Target, a protein acetyllysine N-acetyltransferase from Bacillota: MSEKIHRLVAFTGAGISKQSGIPTFEELDNRALLTRRFCQVHPKEFYDNLLSMERVCRGARPNAAHLALFAGKVPVITMNIDGLHQRAGSRDAMEIHGSLSQVHCRACGVDYPFAQIEEGYTCPRCGRVLDHDVVLYDDNLALLPMALRLAGSAQELLVVGTSFYTSTSSYVTDYARDRGARITIINQDAAHEVPAYLKRLHII

Starting minibinder: MKFDVEKLDKRIVKLLFEARAKGNPEIAKELNDLYLELSEFLKEVGYFKELPPDAEFNESQQARFRDIESKRKALRDKFNQ

Here is the predicted structure of the unmutated complex.
Amino acid sequence: MSEKIHRLVAFTGAGISKQSGIPTFEELDNRALLTRRFCQVHPKEFYDNLLSMERVCRGARPNAAHLALFAGKVPVITMNIDGLHQRAGSRDAMEIHGSLSQVHCRACGVDYPFAQIEEGYTCPRCGRVLDHDVVLYDDNLALLPMALRLAGSAQELLVVGTSFYTSTSSYVTDYARDRGARITIINQDAAHEVPAYLKRLHII
Amino acid sequence: MKFDVEKLDKRIVKLLFEARAKGNPEIAKELNDLYLELSEFLKEVGYFKELPPDAEFNESQQARFRDIESKRKALRDKFNQ
């Protein structure tokens, strides 16, 4: 029997970042473009698409929902790769789909900021195609066990901005519910509703 | 019998990006789904990691590959209208 050690854990999807000007990836990006096969066979097009996404994220700012979660010290599990929880101050946010922060040359052992892709998708030292940290649609979710432990340890799971189109969003939420967490869902106006909810709980 | 997997892959991707560029989200979505169908087929037959120009398929696999080719052609015709 696991213990309930968190009053509140937030589980966030693309909708929390909509009011930061980031469209949902399901609205803009076709799933085929985010697969291991596409990455391997069409690396230029793959990285052009990721860079387009990263540029939108780089130009965005955390909104009041991200900031309120930080202010309340609420542990965050996020399906987002936009980095806005981290930029709001939630540096321990669990990014279960990875991020657009870095690329790597595994051959050279060198890490680069993602903006290195502006110069090309190959390592400037050795010429190999750079590796990324985004969890693609056909990848295993390496952080899923940790996400389930965190969600299952919550007295309440606050679900923000999920579409439930993926099995992951439903699975994490159902897991927490089955372990006795109260589920609260905010899928509209997160920048207003998340701070308001946290104030009602006296967390902020 | 020989099938050009690399040619079909490139044709689907080319048309997908053309549909995205022209703002045709319905055709783009159908091409996305078709590319996923091709990817799953290639995984099942063992050609996923290698893209040989002349893949060898049994009769059932040949029918499936030709079906994907036909769907790409139909979507190209729709796109050009």
């Amino acid at each position: 029997m696991s213990e309930k050690i968190h009053r509140l854990v937030a589980f966030t999807g693309a909708g929390i970042s909509k009011q930061s000007g980031i469209p949902t990836f399901e609205e803009l990006d076709n799933r085929a473009l985010l697969t291991r096969r596409f990455c391997q066979v069409h690396p230029k097009e793959f990285y052009d698409n990721l860079l387009s996404m990263e540029r939108v994220c780089r130009g965005a700012r955390p909104n009041a929902a991200h900031l309120a979660l930080f202010a309340g010290k609420v542990p965050v599990i996020t399906m987002n790769i936009d980095g806005l929880h981290q930029r709001a101050g939630s540096r321990d946010a669990m990014e279960i789909h990875g991020s657009l922060s870095q690329v790597h040359c595994r051959a050279c052992g060198v890490d680069y900021p993602f903006a290195q892709i502006e110069e090309g998708y190959t390592c400037p030292r050795c010429g190999r195609v750079l590796d990324h940290d985004v969890v693609l649609y056909d990848d295993n979710l390496a952080l899923l066990p940790m996400a389930l432990r965190l969600a299952g340890s919550a007295q309440e799971l606050l679900v923000v901005g999920t579409s439930f189109y993926t099995s992951t969003s439903s699975y994490v939420t159902d897991y927490a519910r089955d372990r006795g967490a109260r589920i609260t869902i905010i899928n509209q106006d997160a920048a207003h509703e998340v701070p308001a909810y946290l104030k009602r709980l006296h967390i902020i | 019998m020989k099938f050009d997997v690399e040619k079909l892959d490139k044709r689907i991707v080319k048309l997908l990006f053309e549909a995205r560029a022209k703002g045709n989200p319905e055709i783009a979505k159908e091409l996305n789904d078709l590319y996923l169908e091709l990817s799953e087929f290639l995984k099942e037959v063992g050609y996923f990691k290698e893209l040989p120009p002349d893949a060898e398929f049994n009769e059932s696999q040949q029918a499936r590959f030709r079906d994907i080719e036909s769907k790409r052609k139909a979507l190209r015709d729709k796109f050009n209208q």

The structures and all effects on binding are a model's predictions, not measurements.

## Mutant 1

Problem: With the starting design as the baseline, what does Y35F do in the binder's second helix?

Solution: It is expected to hurt badly. Y35 rests against target A32 and F38 and hydrogen-bonds to target R37, whereas the mutant cannot be placed reliably. Phenylalanine keeps the ring but lacks the hydroxyl, so this design may depend on that bond.

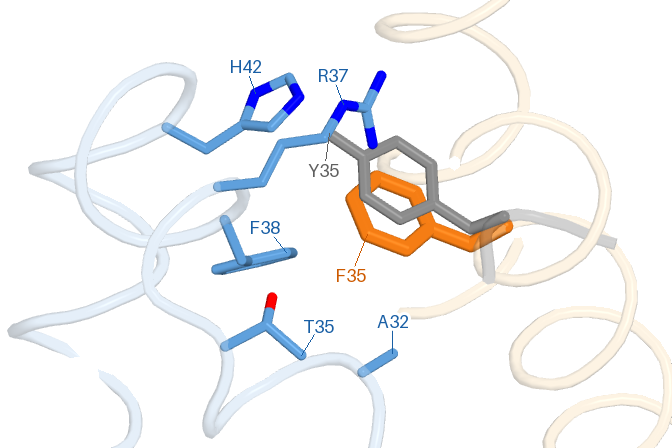
Y35F near target A32, R37 and F38, with the old side chain gray, the new one orange and target residues blue. Here and below, any dashes link polar atoms that lie close in one sampled model; some don't hold up in repeat predictions, and the text doesn't count them.

## Mutant 2

Problem: How does D9E, in the binder's first helix, fare?

Solution: It scores far below the baseline. D9 forms a salt bridge with target R37 and a hydrogen bond with target H42, while E9 yields no dependable pose. The charge is unchanged, which suggests that side-chain length matters.

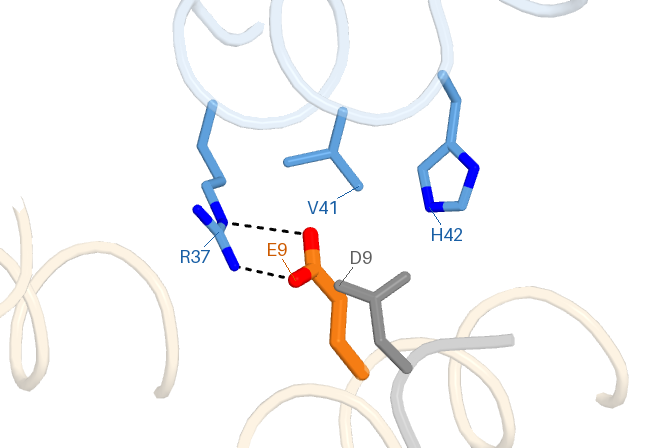
D9E beside target R37, V41 and H42.

## Mutant 3

Problem: What follows from D9N + R20I + A28Q in the binder's first two helices?

Solution: The calculation strongly disfavors them, and docking becomes uncertain. R20 only grazes target N30, L33 and N49, and A28 has no lasting contact. Losing D9's charge beside target R37 is a plausible cause, but the edits cannot be separated.

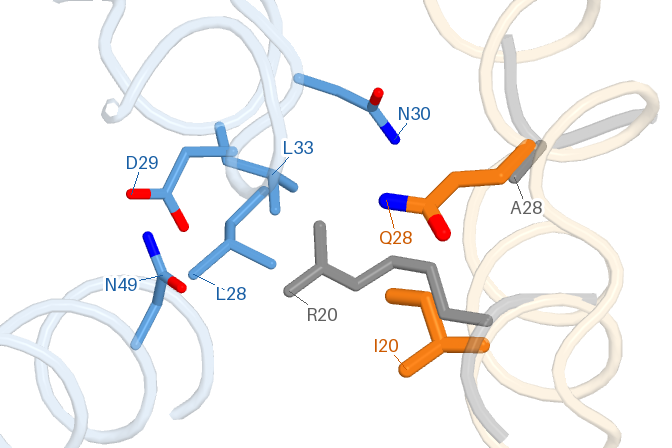
R20I and A28Q laid onto the earlier pose, with target D29, N30, L33 and N49.

## Mutant 4

Problem: Does E50P, in a binder loop, matter?

Solution: It is predicted to impair binding. E50 has no consistent target contact, so contacts do not explain the mutant's unreliable pose. Proline might distort the loop, where nearby F48 meets target R37.

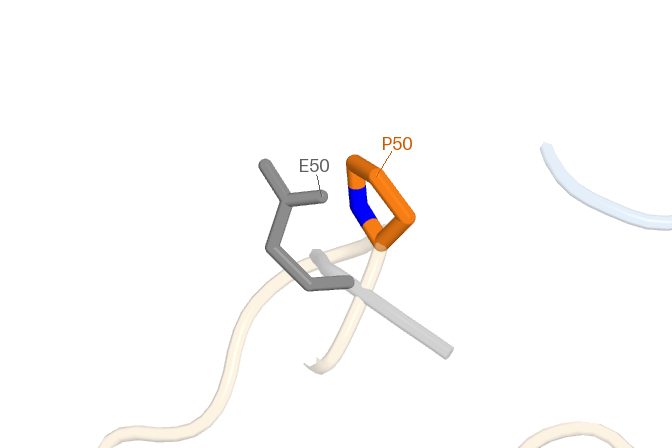
E50P, with no target residue close enough to draw.

## Mutant 5

Problem: What is the effect of L36K in the binder's second helix?

Solution: It scores below the baseline. L36 lies against target R31 and A32, and with lysine the model settles on no clear arrangement. A positive charge may be unwelcome so near the arginine.

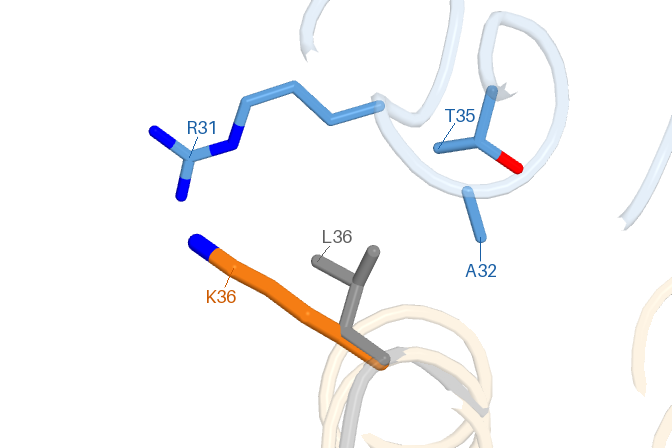
L36K laid onto the earlier pose, near target R31, A32 and T35.

## Mutant 6

Problem: How does R20K, in the binder's first helix, compare?

Solution: It is expected to hurt, and the pose is uncertain. R20's faint contacts with target N30, L33 and N49 explain little. Lysine keeps the charge, so arginine's reach or broader hydrogen-bonding group may be what is missed.

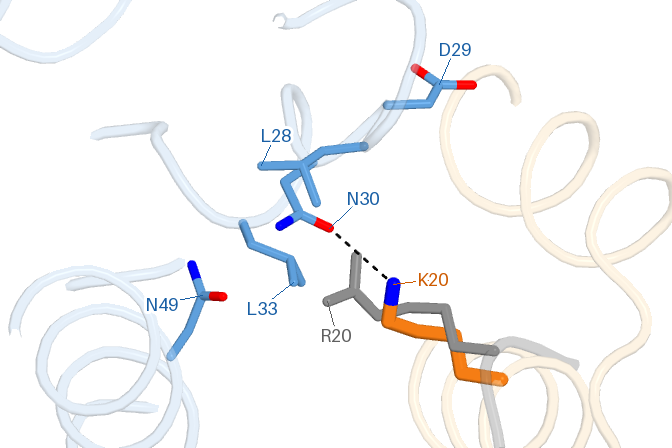
R20K near target N30, L33 and N49.

## Mutant 7

Problem: What does N32Q do in the binder's second helix?

Solution: It is predicted to improve binding greatly and becomes the baseline. N32 touches target N30 and A32 and hydrogen-bonds to the latter's backbone. Q32 keeps these contacts and also bonds to the backbone of target D29 and R31, so the longer amide apparently fits this loop better. Elsewhere, binder L16 gains packing against target L33, while binder S39 and K49 gain hydrogen bonds to target R37 and Q40, respectively.

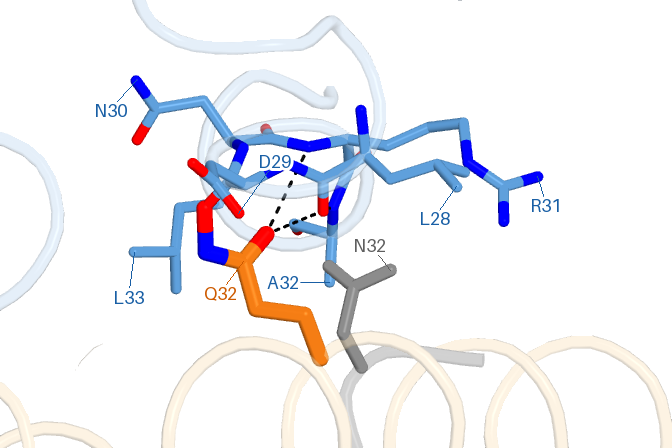
N32Q beside target D29, N30, R31 and A32.

## Mutant 8

Problem: With Q32 in place, how does binder edit Y35F fare?

Solution: It scores below the new baseline. F35 nestles against target A32, R37 and F38 but loses tyrosine's hydrogen bond to R37. Binder L16 also loses target L33, and binder R20 and Q32 lose their hold on target N30. The hydroxyl may help seat the wider interface here.

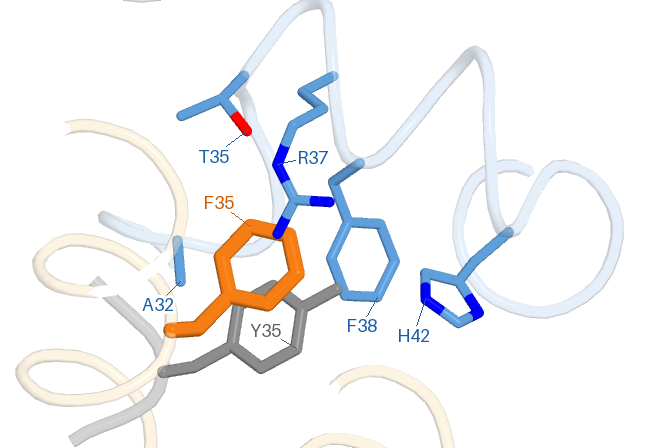
Y35F among target A32, R37 and F38.

## Mutant 9

Problem: What about F17L + P25K + Y35F, in the binder's first two helices?

Solution: The combination is favored by the calculation and becomes the baseline. F17 touches target L33, F38 and E45, whereas the smaller L17 touches only E45, and binder R20 now leans on L33. Position 25 has no regular contact before or after. F35 again trades its hydrogen bond to target R37 for packing. Binder L36 loosens from target R31 and A32, and binder F48 loses its backbone bond to R37.

These contacts do not readily explain the gain. Since Y35F alone is disfavored, one or both companion edits presumably compensate or change its setting.

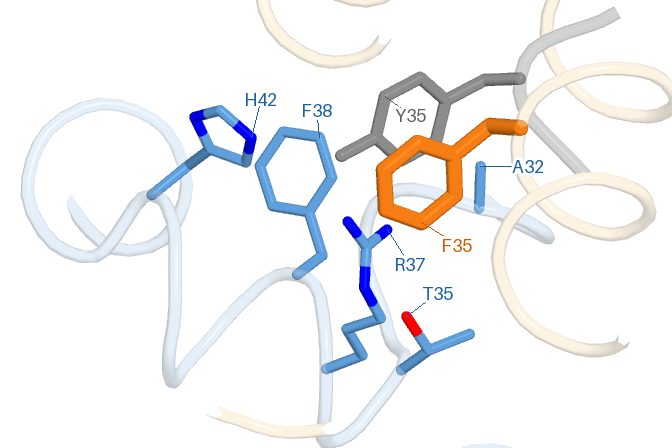
Y35F near target A32, R37 and F38.

## Mutant 10

Problem: How do binder edits D9E + L36Q + S39A affect this baseline?

Solution: They are expected to hurt considerably. E9 retains the bonds to target R37 and H42, and Q36, like L36, only brushes target R31 and A32. A39 cannot make serine's hydrogen bond to R37. The binder shifts: its V13, L16 and L17 lose target H42, L33 and E45, respectively, though new contacts form elsewhere along that helix. A longer acid may keep its partners only by displacing the helix, but no edit is isolated.

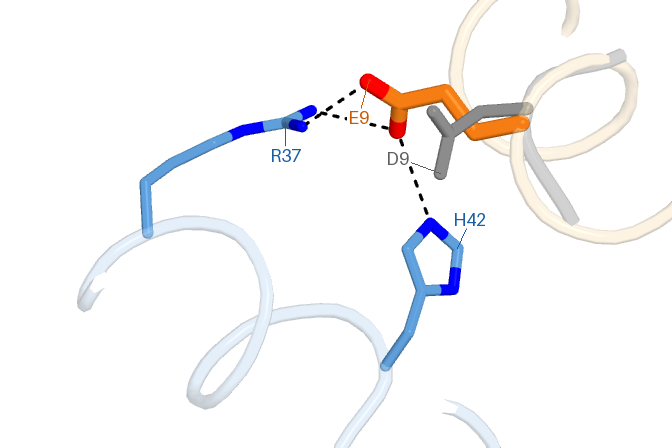
D9E with target R37 and H42, the old binder laid onto the new pose.

## Mutant 11

Problem: What happens with binder edit F35A?

Solution: The mutant falls far below the baseline and has no trustworthy pose. F35 fills the space among target A32, R37 and F38, which alanine's methyl group probably leaves largely empty.

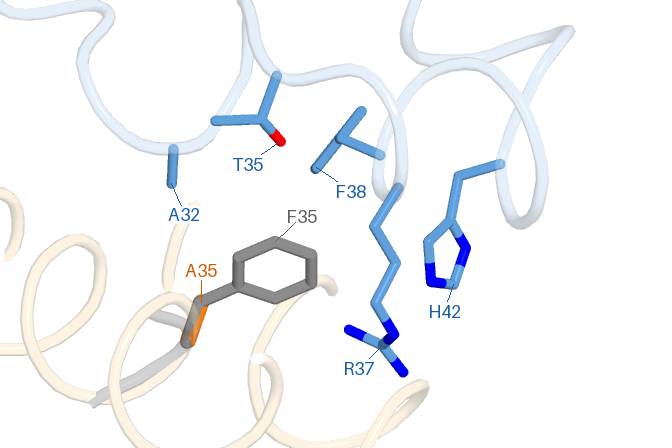
F35A laid onto the earlier pose, near target A32, R37 and F38.

## Mutant 12

Problem: What does binder edit D9S do?

Solution: It is predicted to impair binding severely, leaving the placement unresolved. Serine can hydrogen-bond, but it is neutral and shorter than aspartate. It cannot form the salt bridge with target R37 and may not reach target H42.

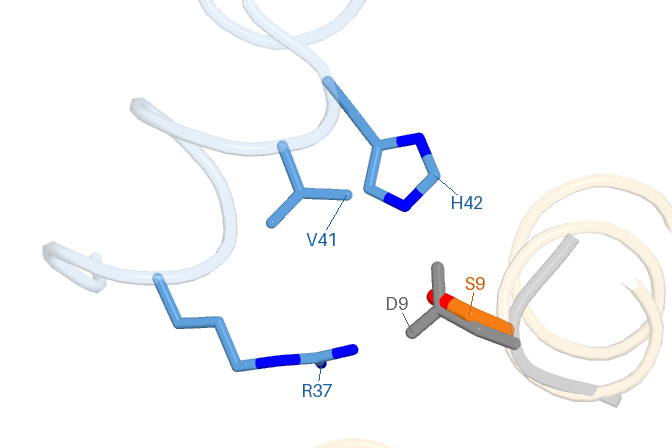
D9S laid onto the earlier pose, near target R37, V41 and H42.

## Mutant 13

Problem: Does Q61E, in the binder's third helix, make a difference?

Solution: It scores about level with the baseline and is not carried forward. Neither side chain steadily touches the target, so the added charge probably has little to act on.

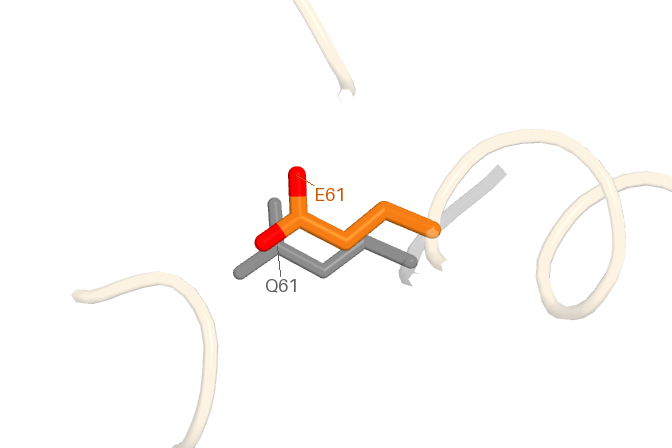
Q61E, with no target residue close enough to draw.

## Mutant 14

Problem: How does the binder fare with V13M + D33E + K49S?

Solution: It is heavily disfavored by the calculation. V13 sits against target F38 and H42, and the longer M13 also reaches target R37 and V41. E33 loses D33's salt bridge with target R31. In the loop, K49 skims target Q40 and V41, while S49 meets target R36.

The pose moves, and binder D9, L16 and R20 lose their links to target H42, L33 and N30, respectively, despite fresh packing nearby. Crowding by methionine or the missing salt bridge could each contribute.

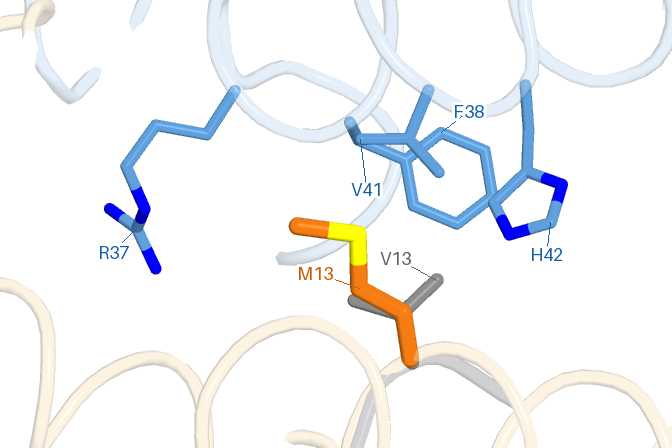
V13M with target R37, F38, V41 and H42, the old binder laid onto the new pose.

## Mutant 15

Problem: What is the result of binder edits D9H + F35L + F48L?

Solution: They score far below the baseline, with no convincing pose. Histidine removes the negative charge facing target R37, and L35 removes the ring lying against target A32, R37 and F38. F48 has only glancing contact with target R37 and Q40, so the first two edits are likelier causes, though neither is tested alone.

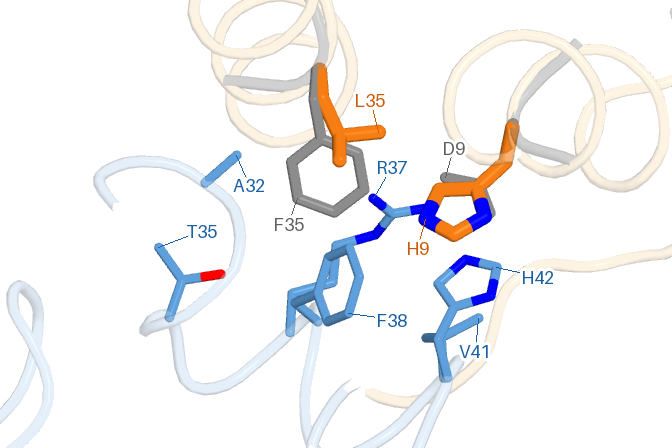
D9H and F35L laid onto the earlier pose, near target A32, R37, F38 and H42.

## What the target wants

The best design is mutant 9, carrying F17L + P25K + N32Q + Y35F. It scores far above the start, and its interface is predicted with confidence.

Final sequence: MKFDVEKLDKRIVKLLLEARAKGNKEIAKELQDLFLELSEFLKEVGYFKELPPDAEFNESQQARFRDIESKRKALRDKFNQ

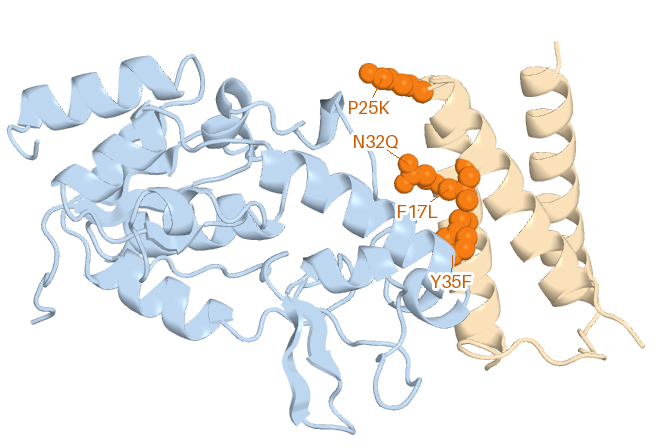
The final complex, with the target pale blue, the binder pale orange and side chains that differ from the start as orange spheres.

The predictions favor a short acid at binder position 9, facing target R37 and H42, and glutamine at 32, bonding to the backbone of target D29, R31 and A32. They also favor an aromatic ring at 35, against target A32, R37 and F38. Tyrosine is preferred in direct comparisons, and phenylalanine comes out ahead only in combination with F17L + P25K.

Around these, the best design places nonpolar V13 on target F38 and H42, L16 on target L33, and L17 on target E45. Binder R20 hydrogen-bonds to target D29, N30 and N49, while binder D33 pairs with target R31 and binder S39 bonds to target R37. Of these supporting positions, only 20 is tested alone.

The calculations argue against replacing D9, stripping the ring from 35, and, at least in the starting design, putting lysine at 20 or 36 or proline at 50. Side-chain length appears to matter as much as chemistry: a little extra reach is favored at 32 and disfavored at 9.